The surface in question, on a YHS domain-containing protein from Bacteroidota, is part loop and part helix. A loop bearing a tyrosine and two consecutive phenylalanines lies beside helices that mix nonpolar, polar and charged side chains. The binder is a nanobody of 122 residues.

Target sequence: MPKNQKYSFYTFLFFLCSFLLIEKVEAQKLTELHCVTHFNLDDGVAIEGYDVVSYFVEDEPQEGKEGISAKYLGVIYRFATIEHRELFIKNPQKYIPQYGGWCAYAMGAKNEKVTMNPENYKIIDGKLYLFYKSFFTNTLDDWNEDEENLKQKANENWKKIY

Starting nanobody: QVQLVESGGGSVQPGGSLRLSCVVSGYTSSIYAAGWFRQVPGKGLEWVSGISWLVDKTYYADSVKGRFTISQDNAKNTVYLQMNSLKPEDTAMYYCAAVRTDIEGGRLLTYWGKGTQVTVSS

This is the structural model for those sequences.
Amino acid sequence: MPKNQKYSFYTFLFFLCSFLLIEKVEAQKLTELHCVTHFNLDDGVAIEGYDVVSYFVEDEPQEGKEGISAKYLGVIYRFATIEHRELFIKNPQKYIPQYGGWCAYAMGAKNEKVTMNPENYKIIDGKLYLFYKSFFTNTLDDWNEDEENLKQKANENWKKIY
Amino acid sequence: QVQLVESGGGSVQPGGSLRLSCVVSGYTSSIYAAGWFRQVPGKGLEWVSGISWLVDKTYYADSVKGRFTISQDNAKNTVYLQMNSLKPEDTAMYYCAAVRTDIEGGRLLTYWGKGTQVTVSS
Repeated sequence: MPKNQKYSFYTFLFFLCSFLLIEKVEAQKLTELHCVTHFNLDDGVAIEGYDVVSYFVEDEPQEGKEGISAKYLGVIYRFATIEHRELFIKNPQKYIPQYGGWCAYAMGAKNEKVTMNPENYKIIDGKLYLFYKSFFTNTLDDWNEDEENLKQKANENWKKIY
Repeated sequence: QVQLVESGGGSVQPGGSLRLSCVVSGYTSSIYAAGWFRQVPGKGLEWVSGISWLVDKTYYADSVKGRFTISQDNAKNTVYLQMNSLKPEDTAMYYCAAVRTDIEGGRLLTYWGKGTQVTVSS
């Protein structure tokens, strides 16, 4: 057996263990206390009543209806359709926005909870990110200039809010 | 409470210059942007210029780009609008506005000054 095969086997096992460790890095678990305390809510309603599922399946944000809602970990989510509500109930973590629905740019760049515009969003690796927008500022543009660094900082900053 | 007081308006001839000031009192770290708007009587509000502390950038309407400069002096809690090469169509009441987020509710709150008159005429 060549010596390279011996090192390749141990390198493969180390790489596999590293992948398992990386895959076992637990996403921060949501609790009801965390959600009701730190999420961007208006009278308990997430993201100004916009349908969190619509961002993924309609390729366009839609306003939810008061009569079509679900409560998850103390947060009220509204949906444009009953189908969207059922998708959410089946897998809530898929649709819940990053950083509690606060502006991702502000969380990364300033470690601050800043509101967002529900129409100003980006899907990154299957996750919903929301951004502040005013008539002359669009933080999604600034996010796109430094996304990897800002995302890392936003994740670190958000994790410390516990 | 955040309060905005404008000053520096007046009358000038075409081609003249004025410097508007907006003193922001009650300022906190939650103020993310400020700007200037103007209004000719009987017409809608027109945005002129803005500055964002959130992204550290300045912005201008096309009608004033190259002639107007927005700036700040943090030590004086003041936002300035330097207006050069003034034209008769720049005649308006000029308002300062500031934007903050209400941390408790996450809402955007806009504060307005009472305005300062700029008149450009021969």

All structures and outcomes here are computed from models of the interface, and none is measured. Numbering runs sequentially along each chain and follows no antibody scheme. Every mutation is in the binder, and each variant is compared with its parent, the best design so far. The starting nanobody cannot be placed reliably on the target, so what its residues touch is unknown.

What is the expected affinity change for D56Y, which replaces an acidic residue in CDR2, the second binding loop, with an aromatic one?

Result: A predicted decrease. The variant has no reliable placement either, so no contact can explain the loss.

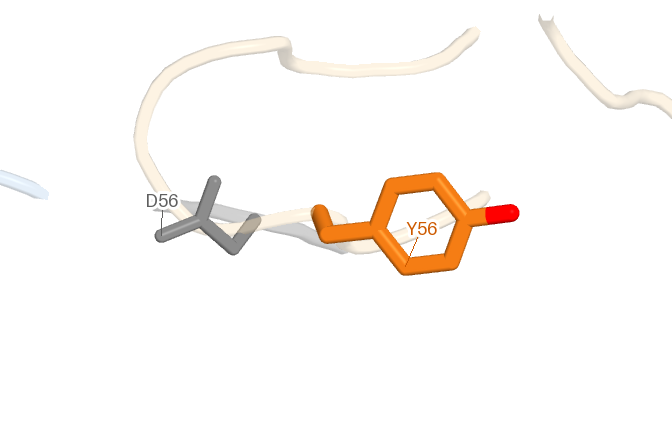
D56Y, with the parent laid onto the variant's pose, shows the old side chain in gray and the new in orange, while target residues, blue in close-ups, are too distant to draw. Dashes in these pictures mark polar contacts in a single prediction; some don't hold up in repeat predictions, and the text doesn't count them.

True or false: W53D/L54K/Y59W/L108N, which makes three hydrophobic positions in CDR2 and CDR3 charged or polar and enlarges an aromatic ring, is predicted to bind less tightly than the parent?

Result: True, it is predicted to bind less tightly. Its position remains uncertain, and the four effects cannot be separated.

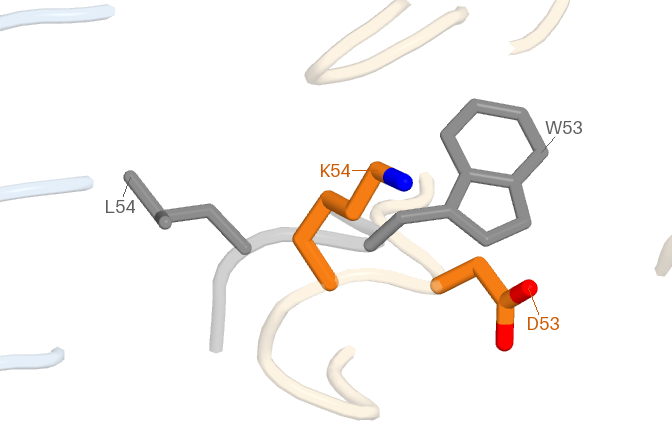
W53D and L54K, with the parent laid onto the variant's pose and no target residue near enough to draw.

What would you expect K57Y, a swap of positive charge for an aromatic ring in CDR2, to do to binding, if anything?

Result: Probably weaken it, according to the prediction. There is still no dependable interface to interpret.

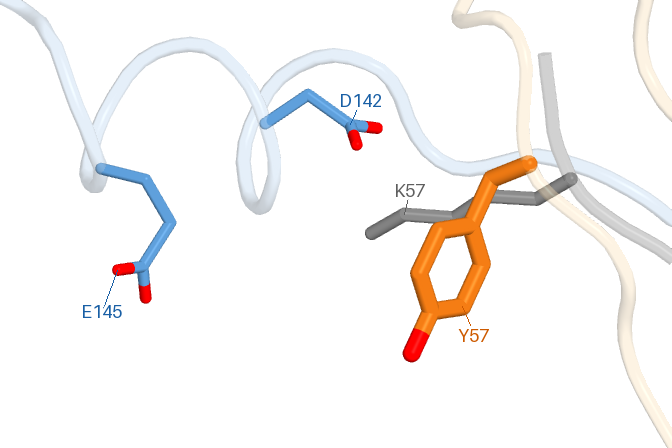
K57Y beside target Asp142 and Glu145.

What affinity change is expected when the same lysine becomes proline, in K57P?

Result: A computed decrease. Proline restricts the backbone, but with the complex unresolved, the cause stays open.

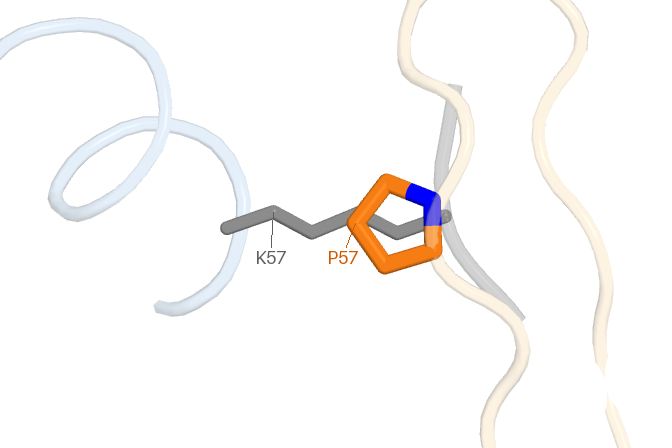
K57P, with the parent overlaid on the variant's pose and no target residue within drawing range.

True or false: V55P, which puts proline in place of a small, branched CDR2 side chain, loosens predicted binding?

Result: True, modelled binding is weaker. This variant also lacks a trustworthy placement.

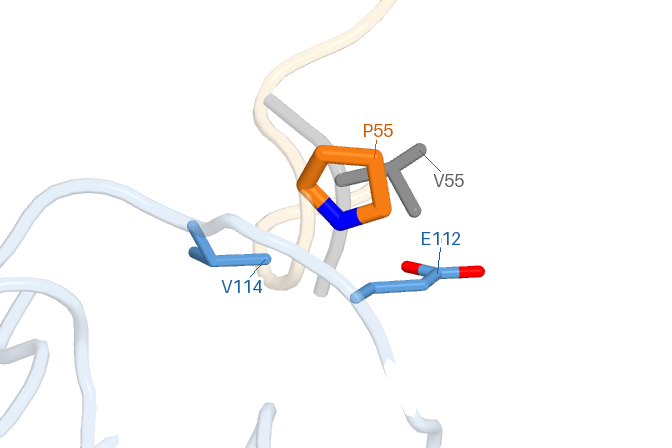
V55P near target Glu112 and Val114, with the parent overlaid on the variant's pose.

How would you expect binding to respond to K57G/Y59F, which strips CDR2 of a lysine side chain and a tyrosine hydroxyl?

Result: It is predicted to weaken. The pose is too doubtful to suggest why.

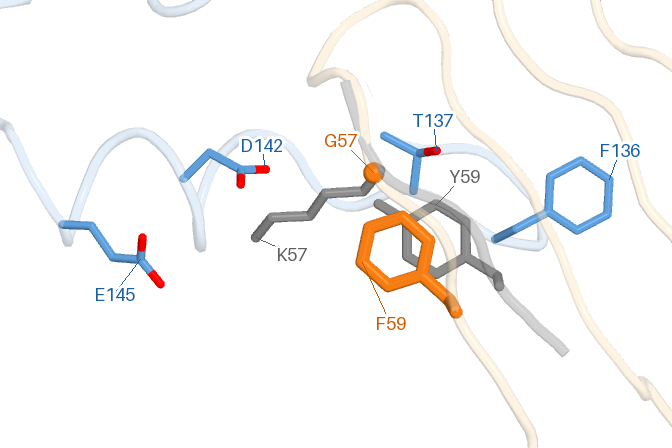
K57G/Y59F with target Phe136, Thr137, Asp142 and Glu145.

What is the expected affinity change for S52N/L54M/G106S/L108W, which brings an amide and a flexible methionine to CDR2 and two larger residues to CDR3?

Result: A predicted decrease, again without a settled pose. The starting nanobody remains the parent.

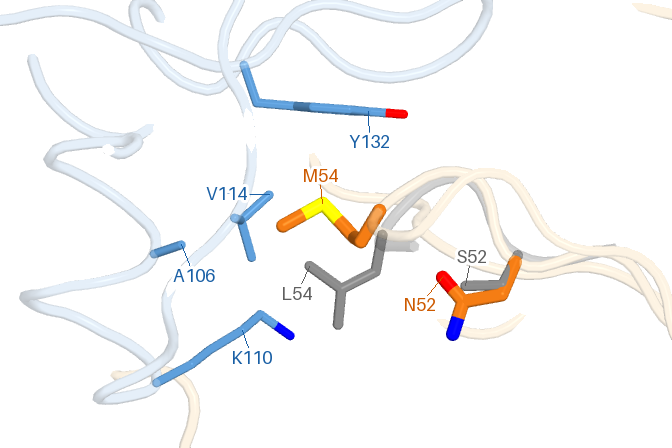
S52N and L54M near target Ala106, Lys110, Val114 and Tyr132, with the parent laid onto the variant's pose.

True or false: L54I/L109P, which moves a side-chain branch closer to the backbone in CDR2 and adds proline to CDR3, is expected to bind less tightly than the parent?

Result: False; it is predicted to bind more tightly, and both mutations are carried forward. The binder now has a credible pose, with Ile54 resting against target Tyr105 and Tyr132, whose rings suit a nonpolar partner. Binder Pro109 makes no consistent contact, though it might help by stiffening its loop. Neither mutation can take the credit alone.

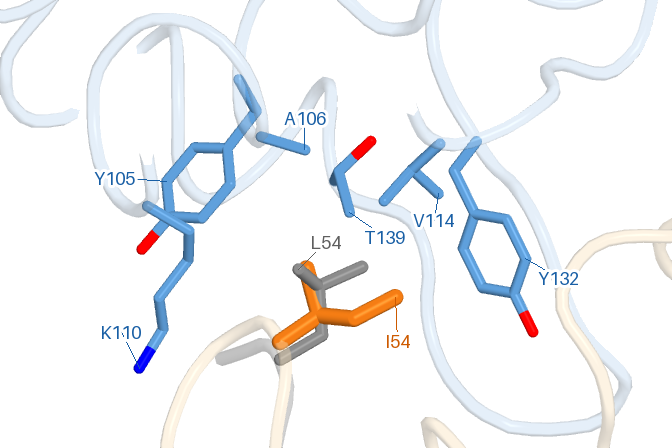
L54I among target Tyr105, Ala106, Lys110, Val114, Tyr132 and Thr139.

Binder Gly50, in CDR2, only grazes target Phe136. What would you expect G50S to do to binding?

Result: Probably nothing; the prediction is about level, and the parent stays. Binder Ser50 and Phe37 now pack against target Phe136. Binder Ser52 gains a hydrogen bond to target Thr137, and binder Val99 meets target Ser134. However, binder Tyr59 loses its contact with target Phe136, which may offset these gains.

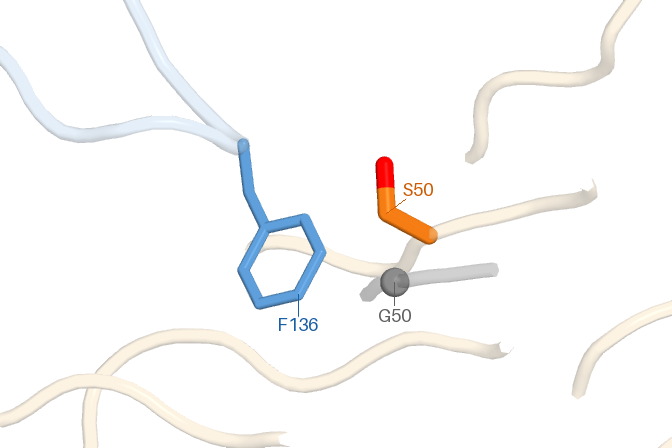
G50S beside target Phe136.

Binder Ala34, in CDR1, brushes target Phe136, while Arg100 in CDR3 has no regular partner on the target. What is the expected affinity change for A34Q/R100K?

Result: None to speak of in the model, so neither mutation is kept. The glutamine is as marginal as the alanine, and the lysine remains unengaged, which may explain the tie. Binder Tyr32 gains packing against target Tyr132 without evident benefit.

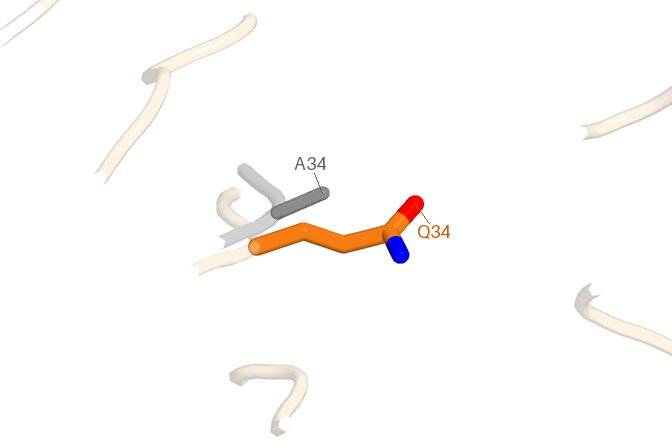
A34Q, with no target residue close enough to draw.

Binder Ile103, in CDR3, makes only glancing contact with target Tyr132. True or false: I103L is predicted to bind less tightly than the parent?

Result: False; computed binding is roughly equal, and the parent is retained. The leucine has no lasting target contact, suggesting that this position matters little. Binder Glu104 no longer sits near the like charge of target Glu48, but that brings no net gain.

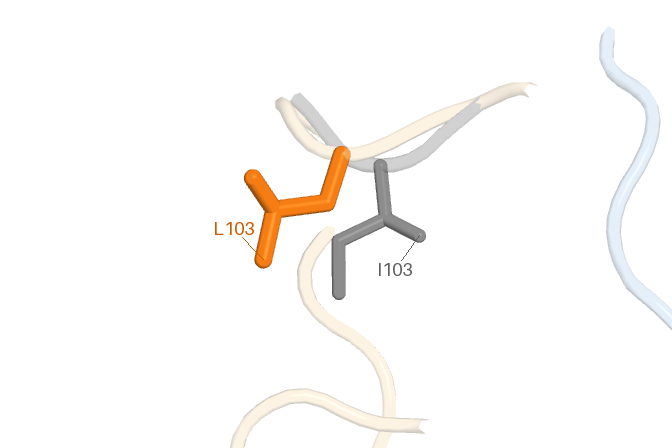
I103L, with the target outside drawing range.

Binder Trp53 has a backbone hydrogen bond to target Lys110. In CDR3, Arg100 is unengaged, Gly105 bonds backbone to backbone with target Lys133, and Arg107 skims target Phe135. What would you expect W53F/R100S/G105S/R107Y to do to binding?

Result: Strengthen it, the model predicts, and this variant becomes the parent. Binder Tyr107 lies along target Lys133, Ser134 and Phe135, pairing its backbone with that of the phenylalanine. Binder Phe53 keeps the bond to target Lys110, and binder Ser100 stays unengaged. Binder Ser105 gives up the glycine's bond for faint contacts with target Glu48, Thr115, Met116 and Lys133.

Elsewhere, target Tyr132 gains packing from binder Tyr32 and a backbone hydrogen bond from binder Gly106. Binder Ile54 reaches target Val114, and binder Glu104 parts from target Glu48. A closer fit along the target's aromatic loop is a plausible explanation, although no mutation is tested separately.

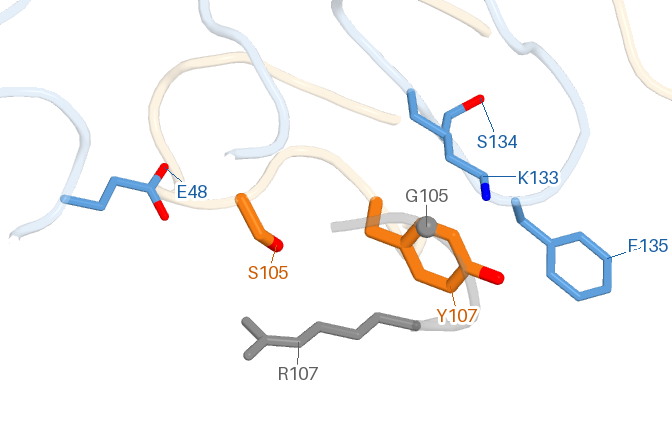
G105S and R107Y with target Glu48, Lys133, Ser134 and Phe135, the parent overlaid on the variant's pose.

Binder Val55 nestles against target Tyr105, Thr137 and Asp142, while binder Tyr107 follows the target loop from Lys133 to Phe135. What is the expected affinity change for V55E/Y107D?

Result: A predicted decrease. Binder Glu55 contacts target Thr137, Thr139 and Asp142, leaving the tyrosine and bringing two negative charges together. Binder Asp107 scarcely reaches target Phe135, and the backbone hydrogen bonds from binder positions 106 and 107 disappear. Repulsion and lost loop contacts probably outweigh two gains: binder Tyr59 meets target Thr137, and binder Ser105 hydrogen-bonds to the backbone of target Met116.

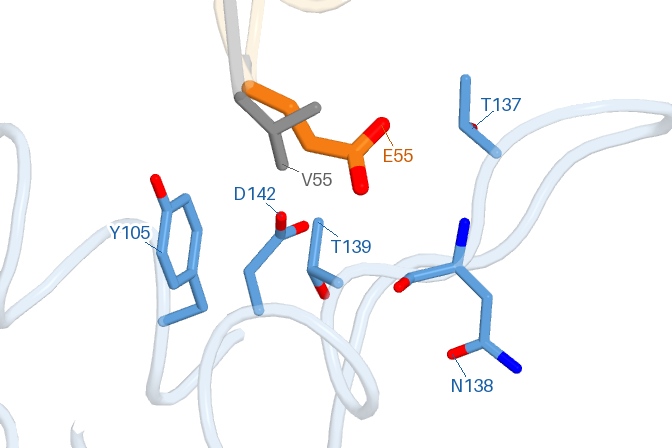
V55E with target Tyr105, Thr137, Asn138, Thr139 and Asp142.

Binder Leu108, in CDR3, lightly touches target Phe135. True or false: L108I is expected to bind less tightly than the parent?

Result: True, and the predicted loss is large. The isoleucine touches that ring just as lightly, while binder Ile54 loses its packing against target Val114. These contacts hardly explain so steep a drop; branching beside the backbone may disturb the shape of CDR3.

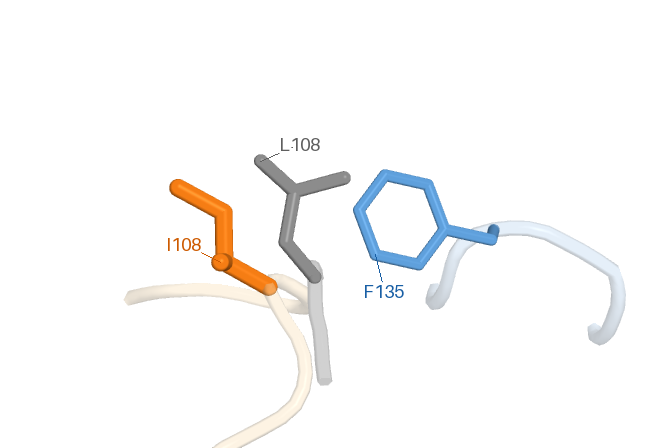
L108I beside target Phe135.

The parent still has Val55 against target Tyr105, Thr137 and Asp142. What would you expect V55T, which exchanges a methyl group for a hydroxyl, to do to binding?

Result: Weaken it greatly, by the prediction, and the binder can no longer be placed reliably. Threonine and valine are similar in shape, so the site seems to need valine's nonpolar surface. The setback with V55E/Y107D fits that reading.

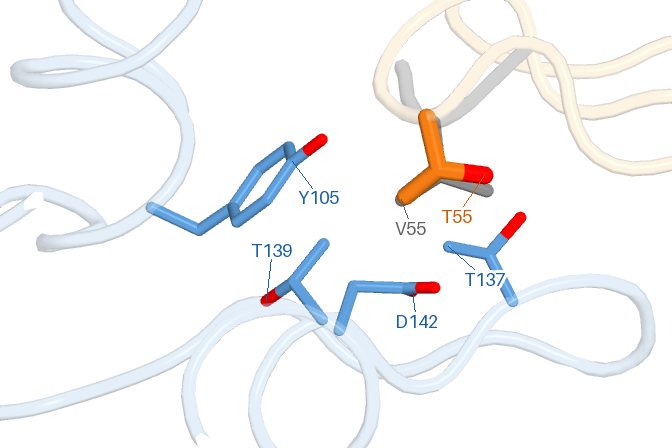
V55T with target Tyr105, Thr137, Thr139 and Asp142.

Binder Ser52, in CDR2, sits against target Thr137. What is the expected affinity change for S52N alone?

Result: A large computed decrease, leaving the parent unchanged. The pose becomes uncertain, so new contacts cannot be assigned. The larger amide may simply not fit where serine does.

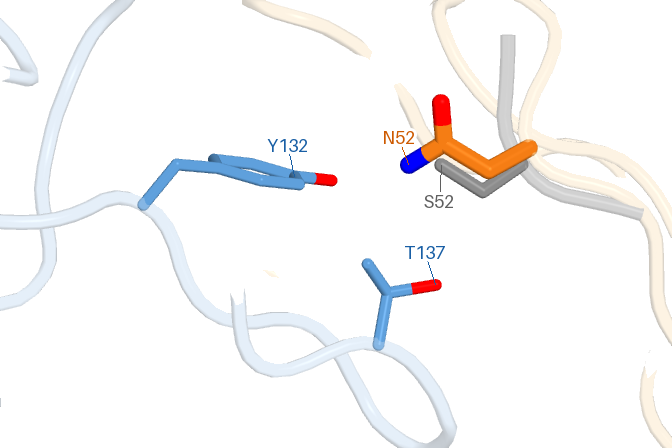
S52N near target Tyr132 and Thr137, with the variant laid onto the parent's pose.

Binder Val99, in CDR3, just reaches target Tyr132. True or false: V99I, which adds one carbon, is predicted to bind less tightly than the parent?

Result: False; it is predicted to bind far more tightly, and the mutation is kept. Binder Ile99 packs against target Phe135, and binder Tyr32 gains contact with target Thr115, although binder Phe53 loses its hydrogen bond to target Lys110. The longer side chain probably fills space beside the phenylalanine ring and buries more nonpolar surface.

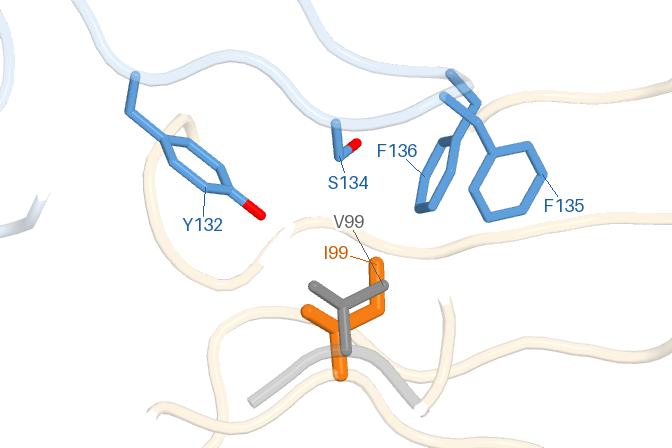
V99I with target Tyr132, Ser134, Phe135 and Phe136.

The best design overall carries W53F/L54I/V99I/R100S/G105S/R107Y/L109P. Its interface is modelled with confidence, and its predicted binding is far better than that of the starting nanobody.

Final sequence: QVQLVESGGGSVQPGGSLRLSCVVSGYTSSIYAAGWFRQVPGKGLEWVSGISFIVDKTYYADSVKGRFTISQDNAKNTVYLQMNSLKPEDTAMYYCAAISTDIESGYLPTYWGKGTQVTVSS

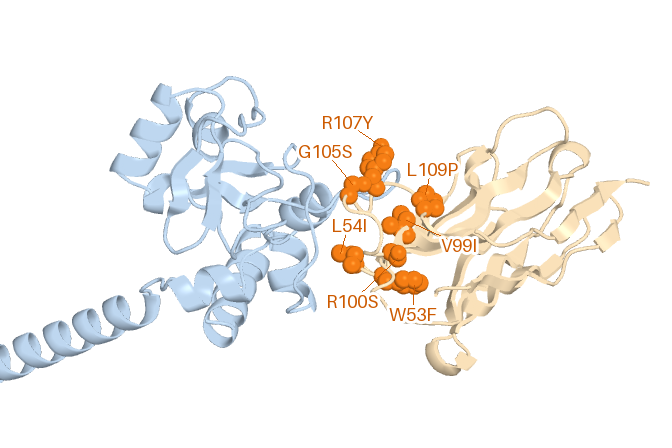
The whole final complex, with the target pale blue, the binder pale orange and side chains that differ from the start as orange spheres.

The predictions favor a binder that surrounds the target's aromatic loop with nonpolar side chains. Target Phe135 is covered by binder Ile99, Tyr107, Leu108 and Pro109, along with framework Phe37 and Trp47, while target Phe136 meets binder Ala33, Trp47 and Tyr59. Backbone hydrogen bonds from binder Gly106 and Tyr107 tie CDR3 to the same loop, and binder Tyr32 and Ile54 cover target Val114 and Tyr132.

On the helices, the model pairs opposite charges: binder Asp56 with target Lys110, and binder Lys57 with target Asp142 and Glu145. Those binder positions are varied only before a reliable pose emerges, so the value of the salt bridges is inferred. One possible repulsion remains, between binder Glu104 and target Asp42.

Single mutations give the clearest guidance for the binder. The predictions favor the reach of isoleucine at 99, a small serine at 52, a nonpolar valine at 55 and leucine at 108. They disfavor a bulkier amide at 52, a hydroxyl at 55, isoleucine's branching at 108, and acidic residues placed together at 55 and 107.